# Mutations in a nanobody designed against a DUF4258 protein

The target was a DUF4258 domain-containing protein from Pseudomonadota, possibly represented here by a single domain. The site spanned strands, neighbouring helices and a loop.

Target sequence: MNITHHGELRQQQRGIPSAIVDLVLTYGSRVYDNQGGVTKYLDRRSRKAIERDKGREFVKRYSNQMNVYVVQSAIDGRVITCGHRHTRINRH

Starting nanobody (VHH): QVQLVESGGGLVQAEGSLRLSCLVSGDLFSYNDLGWYRQAPGKQREFVARITSDGNAVYADSVRGRFTISKDNSKKTLYLQMGSLQPEDTAVYYCRLDSAKFYWGQGTQVTVSS

All structures and binding outcomes below were predicted computationally, and none was measured. Residues are numbered sequentially along each chain, without an antibody numbering scheme.

Initially, the binder's CDR1 and CDR2 faced target Arg30, Tyr32, Arg45 and Ala49, while CDR3 reached target Leu25, Lys40 and the stretch from Gln72 to Gly77. Every mutation was in the binder. Each mutant was compared with the template, the best design up to that point.

## Aspartate 33 to tyrosine, arginine 50 to leucine, alanine 100 to serine

This mutant was a much poorer predicted binder and could not be placed reliably. Asp33 had hydrogen-bonded to target Tyr32, Arg50 had packed against that ring, and Ala100 had rested on target Leu25. The contribution of each mutation could not be separated.

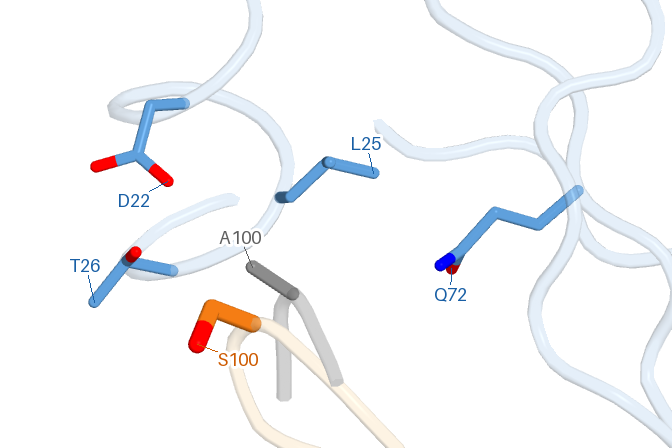
Alanine 100 to serine near target Leu25 and Gln72, with the old side chain gray, the new one orange and target residues blue. The close-ups each come from a single predicted structure, whose polar contacts are dashed; the text counts only contacts that most of the models share.

## Arginine 50 to leucine, phenylalanine 102 to asparagine

The pair was expected to reduce affinity greatly, and no dependable complex emerged. Phe102 had lain along target Gln72 to Gly77, a surface that a small polar amide might cover poorly.

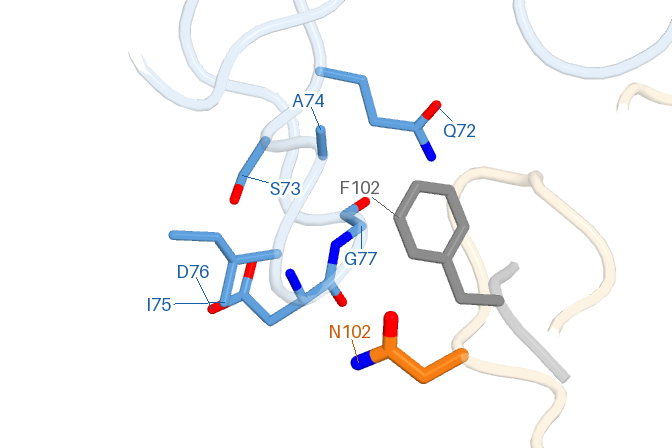
Phenylalanine 102 to asparagine, overlaid on the template's pose beside target Gln72 to Gly77.

## Tyrosine 31 to asparagine, asparagine 32 to aspartate, threonine 52 to asparagine

These mutations gave a better predicted binder, which became the template. Asp32 formed a salt bridge with target Arg30 where asparagine had made a hydrogen bond, so charge pairing may have helped. Position 31 left target Ala49 and only grazed Arg30, and position 52 still had no stable contact. Binder Trp104 gained a hydrogen bond to the target Ile75 backbone, while Arg96 lost one.

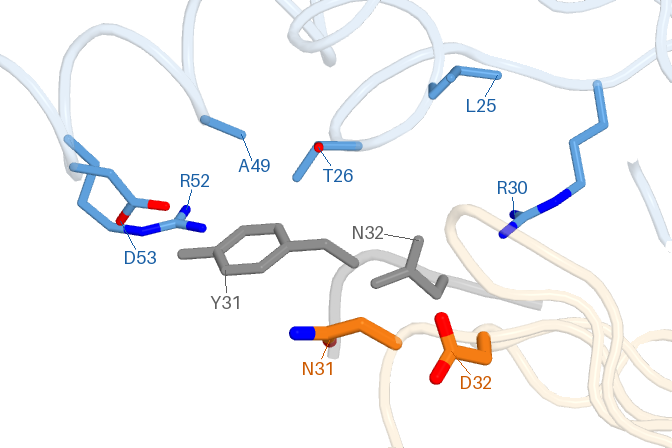
Tyrosine 31 to asparagine and asparagine 32 to aspartate, with target Arg30, Ala49 and Arg52.

## Alanine 100 to serine, phenylalanine 102 to methionine

Predicted affinity fell. Ser100 kept alanine's contacts and added target Thr26, but Met102 lost the ring's packing on target Val38 and Ala74 and the backbone hydrogen bond with Asp76. New salt bridges from binder Asp98 to target Arg30 and Lys40 apparently did not compensate.

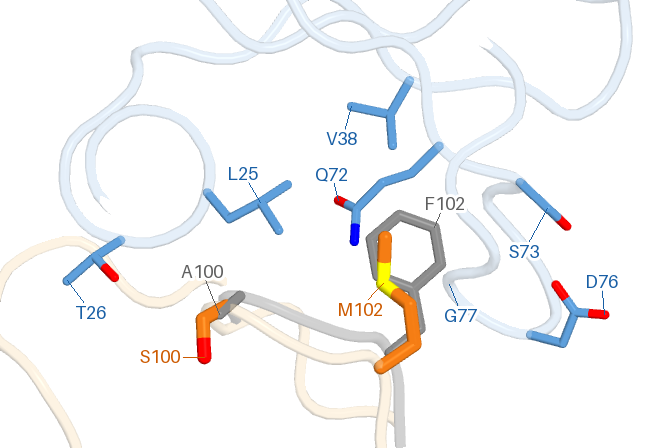
Phenylalanine 102 to methionine and alanine 100 to serine, with target Leu25, Thr26, Val38 and Asp76.

## Aspartate 98 to asparagine, serine 99 to proline, alanine 100 to valine

The result was a far poorer predicted binder with no credible placement. The original residues had made backbone hydrogen bonds to target Arg30, Lys40 and Gln72, respectively. Proline and branched valine restrict the backbone and may have disturbed this arrangement.

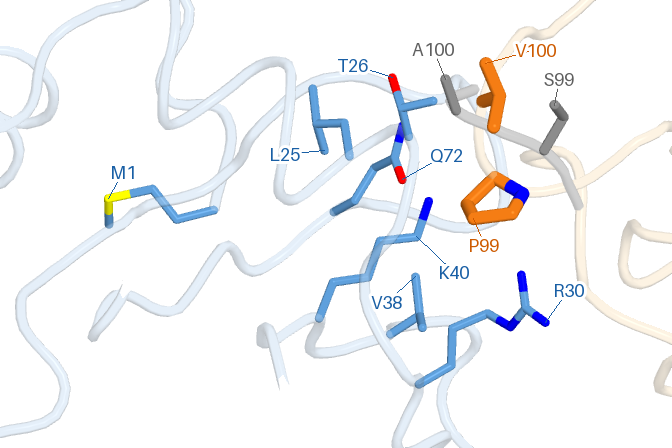
Serine 99 to proline and alanine 100 to valine near target Leu25, Lys40 and Gln72.

## Aspartate 33 to arginine, lysine 101 to arginine, phenylalanine 102 to glutamine

A large loss of affinity was predicted, and the binding mode was unresolved. In this template Asp33 formed a salt bridge with target Arg30, which arginine would probably repel. Gln102 also removed the packing ring, whereas Lys101 had made little contact.

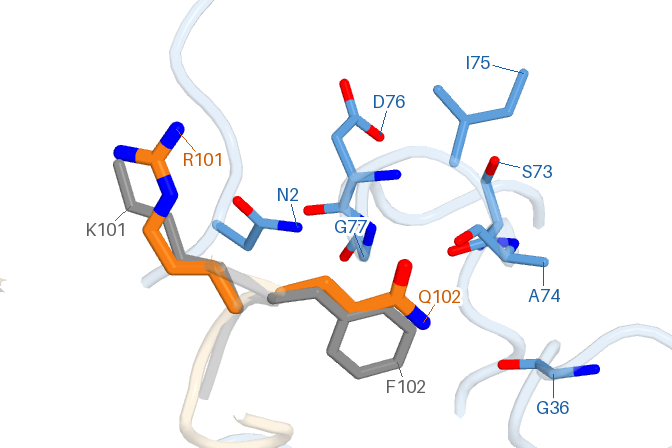
Phenylalanine 102 to glutamine and lysine 101 to arginine, overlaid on the template's pose near target Ser73 to Gly77.

## Aspartate 32 to phenylalanine, aspartate 33 to glutamate, phenylalanine 102 to leucine

This combination was expected to reduce affinity sharply and yielded no trustworthy pose. Both aspartates had paired with target Arg30. Phenylalanine removed one charge and glutamate lengthened the other side chain, while Leu102 offered less packing surface.

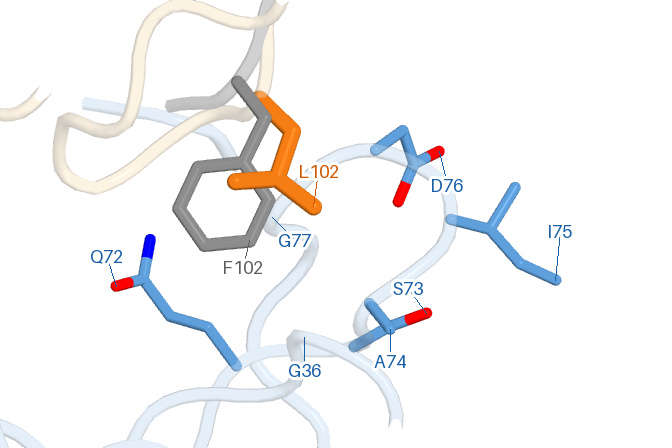
Phenylalanine 102 to leucine, superimposed on the template's pose beside target Gln72 to Gly77.

## Aspartate 32 to tyrosine, serine 99 to leucine, phenylalanine 102 to tryptophan

The mutant was a much poorer predicted binder. Its Tyr32 only brushed target Arg30, losing the salt bridge, while Leu99 kept the backbone bond to target Lys40. Trp102 still covered the target loop but lost Gln72 and the backbone bond with Asp76, suggesting that the larger ring sat differently.

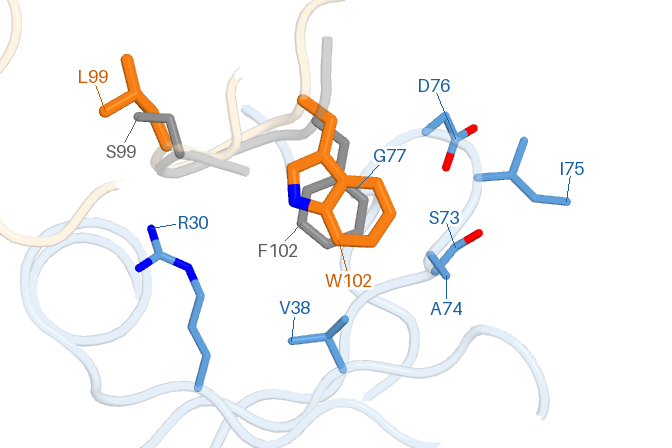
Phenylalanine 102 to tryptophan and serine 99 to leucine, with target Arg30, Val38 and Ser73 to Gly77.

## Lysine 101 to glutamate, phenylalanine 102 to methionine

Together, these were expected to reduce affinity. Glu101 lost lysine's faint contact with target Gln72 and Asp76, possibly repelled by the latter. Met102 again gave up target Val38, Ala74 and the backbone bond with Asp76.

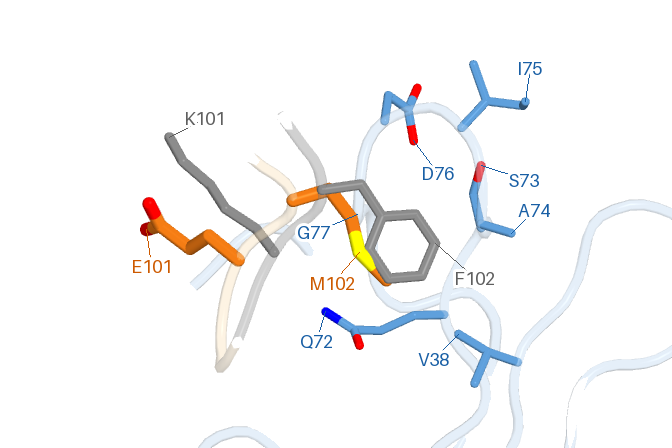
Phenylalanine 102 to methionine and lysine 101 to glutamate near target Val38, Gln72 and Asp76.

## Aspartate 32 to asparagine, asparagine 56 to glycine, alanine 57 to threonine

Predicted binding weakened considerably. Neutral Asn32 scarcely reached target Arg30, and binder Asp54 lost its salt bridge to target Arg45. Positions 56 and 57 had no stable target contact before or after, although they might have reshaped CDR2.

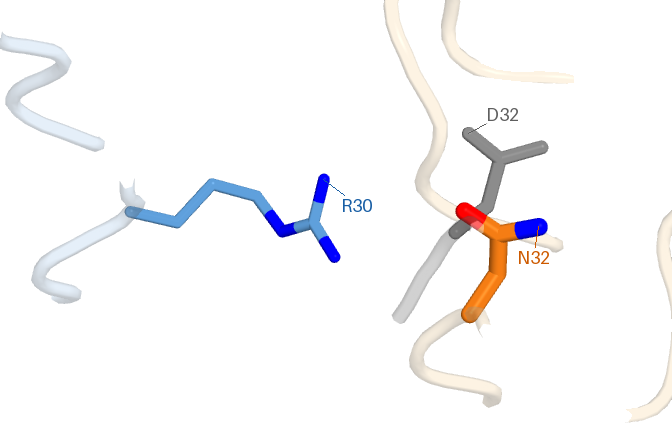
Aspartate 32 to asparagine beside target Arg30.

## Aspartate 33 to asparagine, arginine 50 to tyrosine, phenylalanine 102 to leucine

A far poorer predicted binder resulted, with an uncertain orientation. Asn33 could not supply the charge that had paired with target Arg30. Tyr50 may have crowded target Tyr32, and Leu102 removed the ring from the target loop.

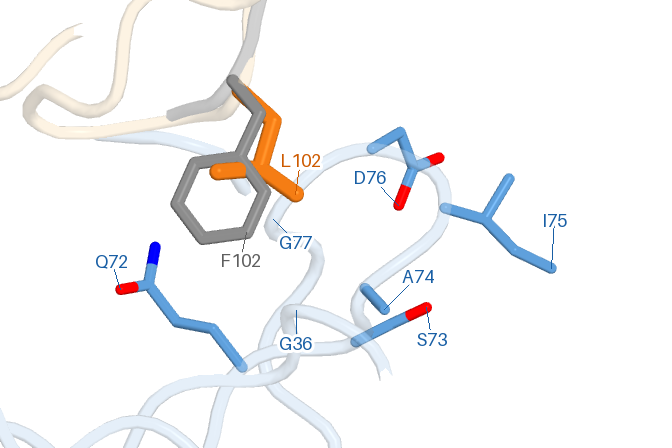
Phenylalanine 102 to leucine, placed on the template's pose near target Gln72 to Gly77.

## Aspartate 54 to asparagine, aspartate 98 to tyrosine, phenylalanine 102 to tyrosine

Affinity was expected to drop steeply, and no reliable complex formed. Asp54 had paired with target Arg45, and Asp98 had hydrogen-bonded to target Tyr32. Removing both acids probably suited this basic surface poorly, and the added hydroxyl at 102 could not be judged separately.

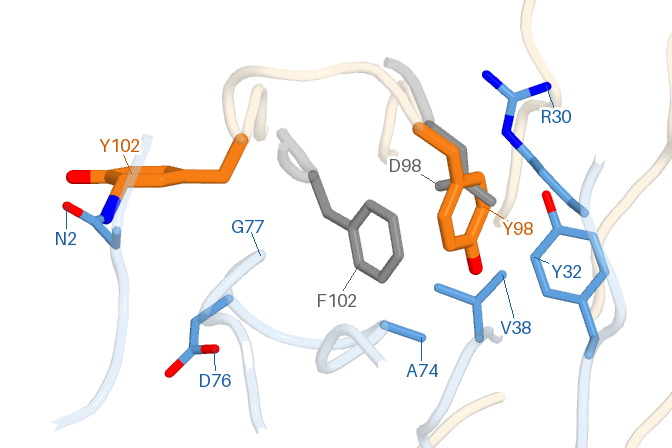
Phenylalanine 102 to tyrosine and aspartate 98 to tyrosine, with target Arg30, Tyr32 and Asp76.

## Asparagine 31 to isoleucine, glycine 55 to aspartate, lysine 101 to glutamate

This was a much poorer predicted binder, lacking a well-defined pose. The replaced residues had touched the target weakly or not at all, so their contacts did not explain the result.

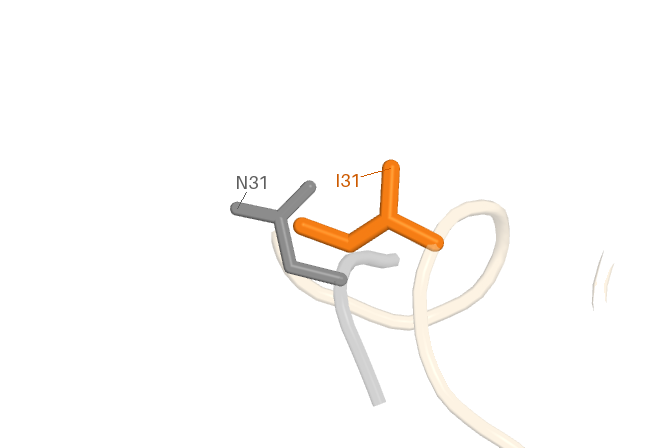
Asparagine 31 to isoleucine, with no target residue near enough to be drawn.

## Phenylalanine 29 to serine, alanine 100 to serine, phenylalanine 102 to methionine

The mutant was expected to enhance affinity and became the template. Ser100 retained alanine's contacts, and Met102 packed along target Ala74 to Gly77. Binder Tyr37 gained packing on target Ile75, and Arg96 a hydrogen bond to target Tyr32, although Asp32 lost its salt bridge.

The mutations at 100 and 102 had lowered predicted affinity without Ser29, so Ser29 made the difference in this background. Neither residue at 29 contacted the target steadily, suggesting an indirect effect, perhaps on CDR1 shape.

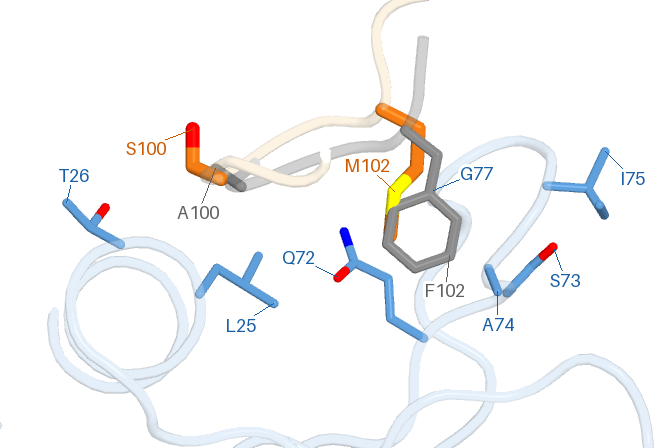
Phenylalanine 102 to methionine and alanine 100 to serine, with target Leu25 and Gln72 to Ile75.

## Aspartate 98 to glutamate, serine 100 to lysine

The pair made a poorer predicted binder. Glu98 preserved the salt bridges to target Arg30 and Lys40, and Lys100 added one to target Asp22, but binder Arg96 lost its bond to target Tyr32. The contacts offered no clear explanation, though longer side chains cost more flexibility to hold in place.

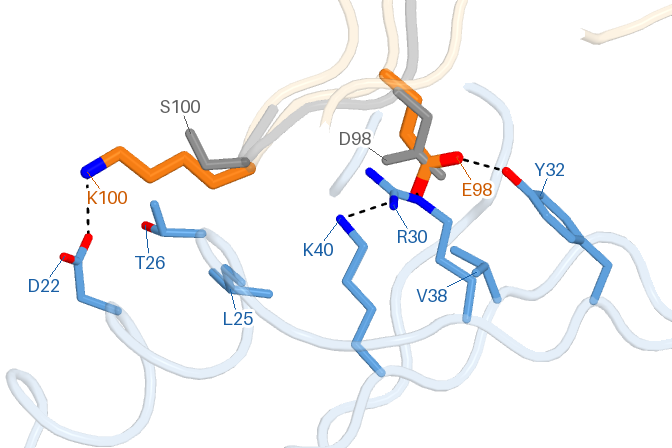
Aspartate 98 to glutamate and serine 100 to lysine, with target Asp22, Arg30, Tyr32 and Lys40.

## Asparagine 31 to tyrosine, serine 100 to alanine, methionine 102 to phenylalanine

These reversions were expected to reduce affinity greatly. In this template Asn31 hydrogen-bonded to the backbone of target Thr26 and Gly28 and packed on Tyr27, whereas Tyr31 made no lasting contact. Ala100 lost the backbone bond to target Gln72, and binder Asp98 and Ser99 lost bonds to target Tyr32 and Lys40. Phe102 packed broadly, which apparently could not offset these losses.

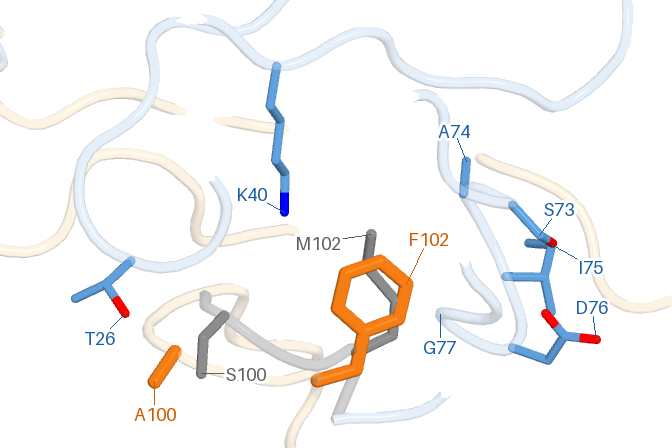
Methionine 102 to phenylalanine and serine 100 to alanine near target Thr26, Lys40 and Ser73 to Gly77.

## Arginine 96 to valine, aspartate 98 to lysine, methionine 102 to glutamine

Predicted affinity declined sharply, and the mutant had no convincing placement. Lys98 put a positive charge where aspartate had paired with target Arg30 and Lys40, making repulsion plausible. Val96 could not reproduce arginine's hydrogen bonds, and Gln102 made a packing position polar.

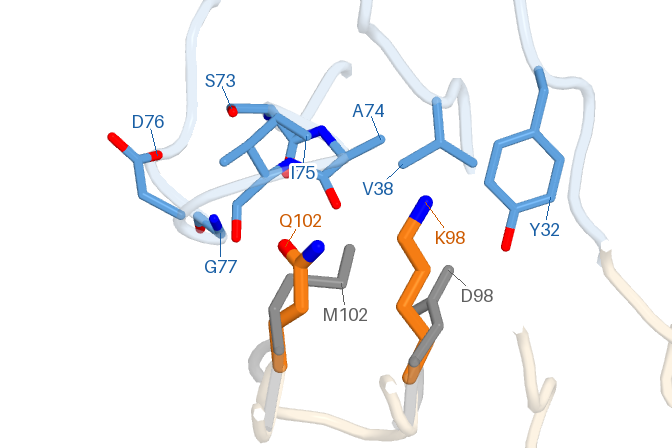
Methionine 102 to glutamine and aspartate 98 to lysine, overlaid on the template's pose near target Tyr32 and Ser73 to Gly77.

## Arginine 50 to alanine, arginine 96 to leucine

This mutant was a better predicted binder and was retained. Ala50 still packed on target Tyr32, while Leu96 lost arginine's hydrogen bonds and only skimmed target Ala74. Binder Asp33 gained packing on target Tyr32, and Ser30 gained hydrogen bonds to target Arg45 and Arg52, although Asn31 lost its bonds to Thr26 and Gly28. Removing positive charge near a basic surface may have helped, but neither mutation was tested alone.

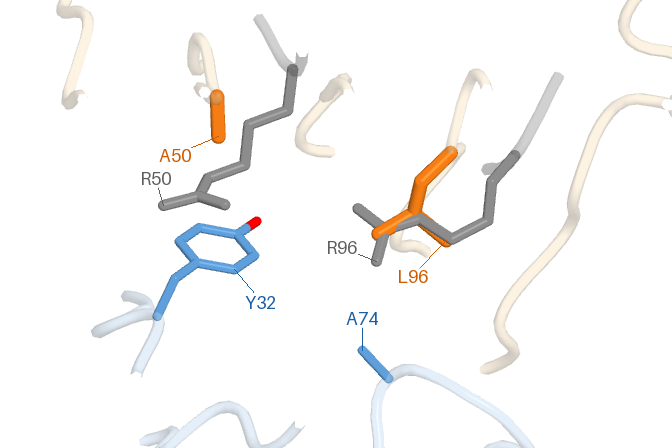
Arginine 96 to leucine and arginine 50 to alanine, with target Tyr32 and Ala74.

## The final design

The last mutant was the best overall, a far better predicted binder than the starting nanobody, with a confidently modelled interface. It carried Ser29, Asn31, Asp32, Ala50, Asn52, Leu96, Ser100 and Met102.

Final sequence: QVQLVESGGGLVQAEGSLRLSCLVSGDLSSNDDLGWYRQAPGKQREFVAAINSDGNAVYADSVRGRFTISKDNSKKTLYLQMGSLQPEDTAVYYCLLDSSKMYWGQGTQVTVSS

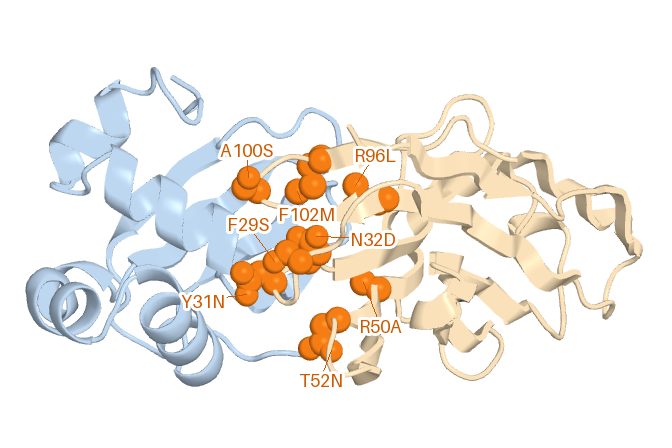
The final complex, with the target pale blue, the binder pale orange and side chains that differ from the start as orange spheres.

## What the target wants from a binder

The predictions favored short acidic side chains facing the target's basic residues. Binder Asp33 and Asp98 engaged target Arg30 and Tyr32, Asp98 also reached Lys40, and Asp54 paired with target Arg45. Every mutant replacing one of these was a poorer predicted binder, though always alongside other mutations.

Small polar residues were favored at binder positions 29 to 31, and serines at 99 and 100 supported backbone bonds to target Lys40 and Gln72. Uncharged Ala50 and Leu96 were preferred together over the arginines. Target Ala74 and Ile75 drew packing from the binder's framework, including Tyr37 and Trp104. Position 102 suited phenylalanine or, with Ser29 and Ser100, methionine.

The predictions argued against combinations that placed positive charge at 33 or 98, aromatic rings at 31 to 33, proline at 99 or polar amides at 102.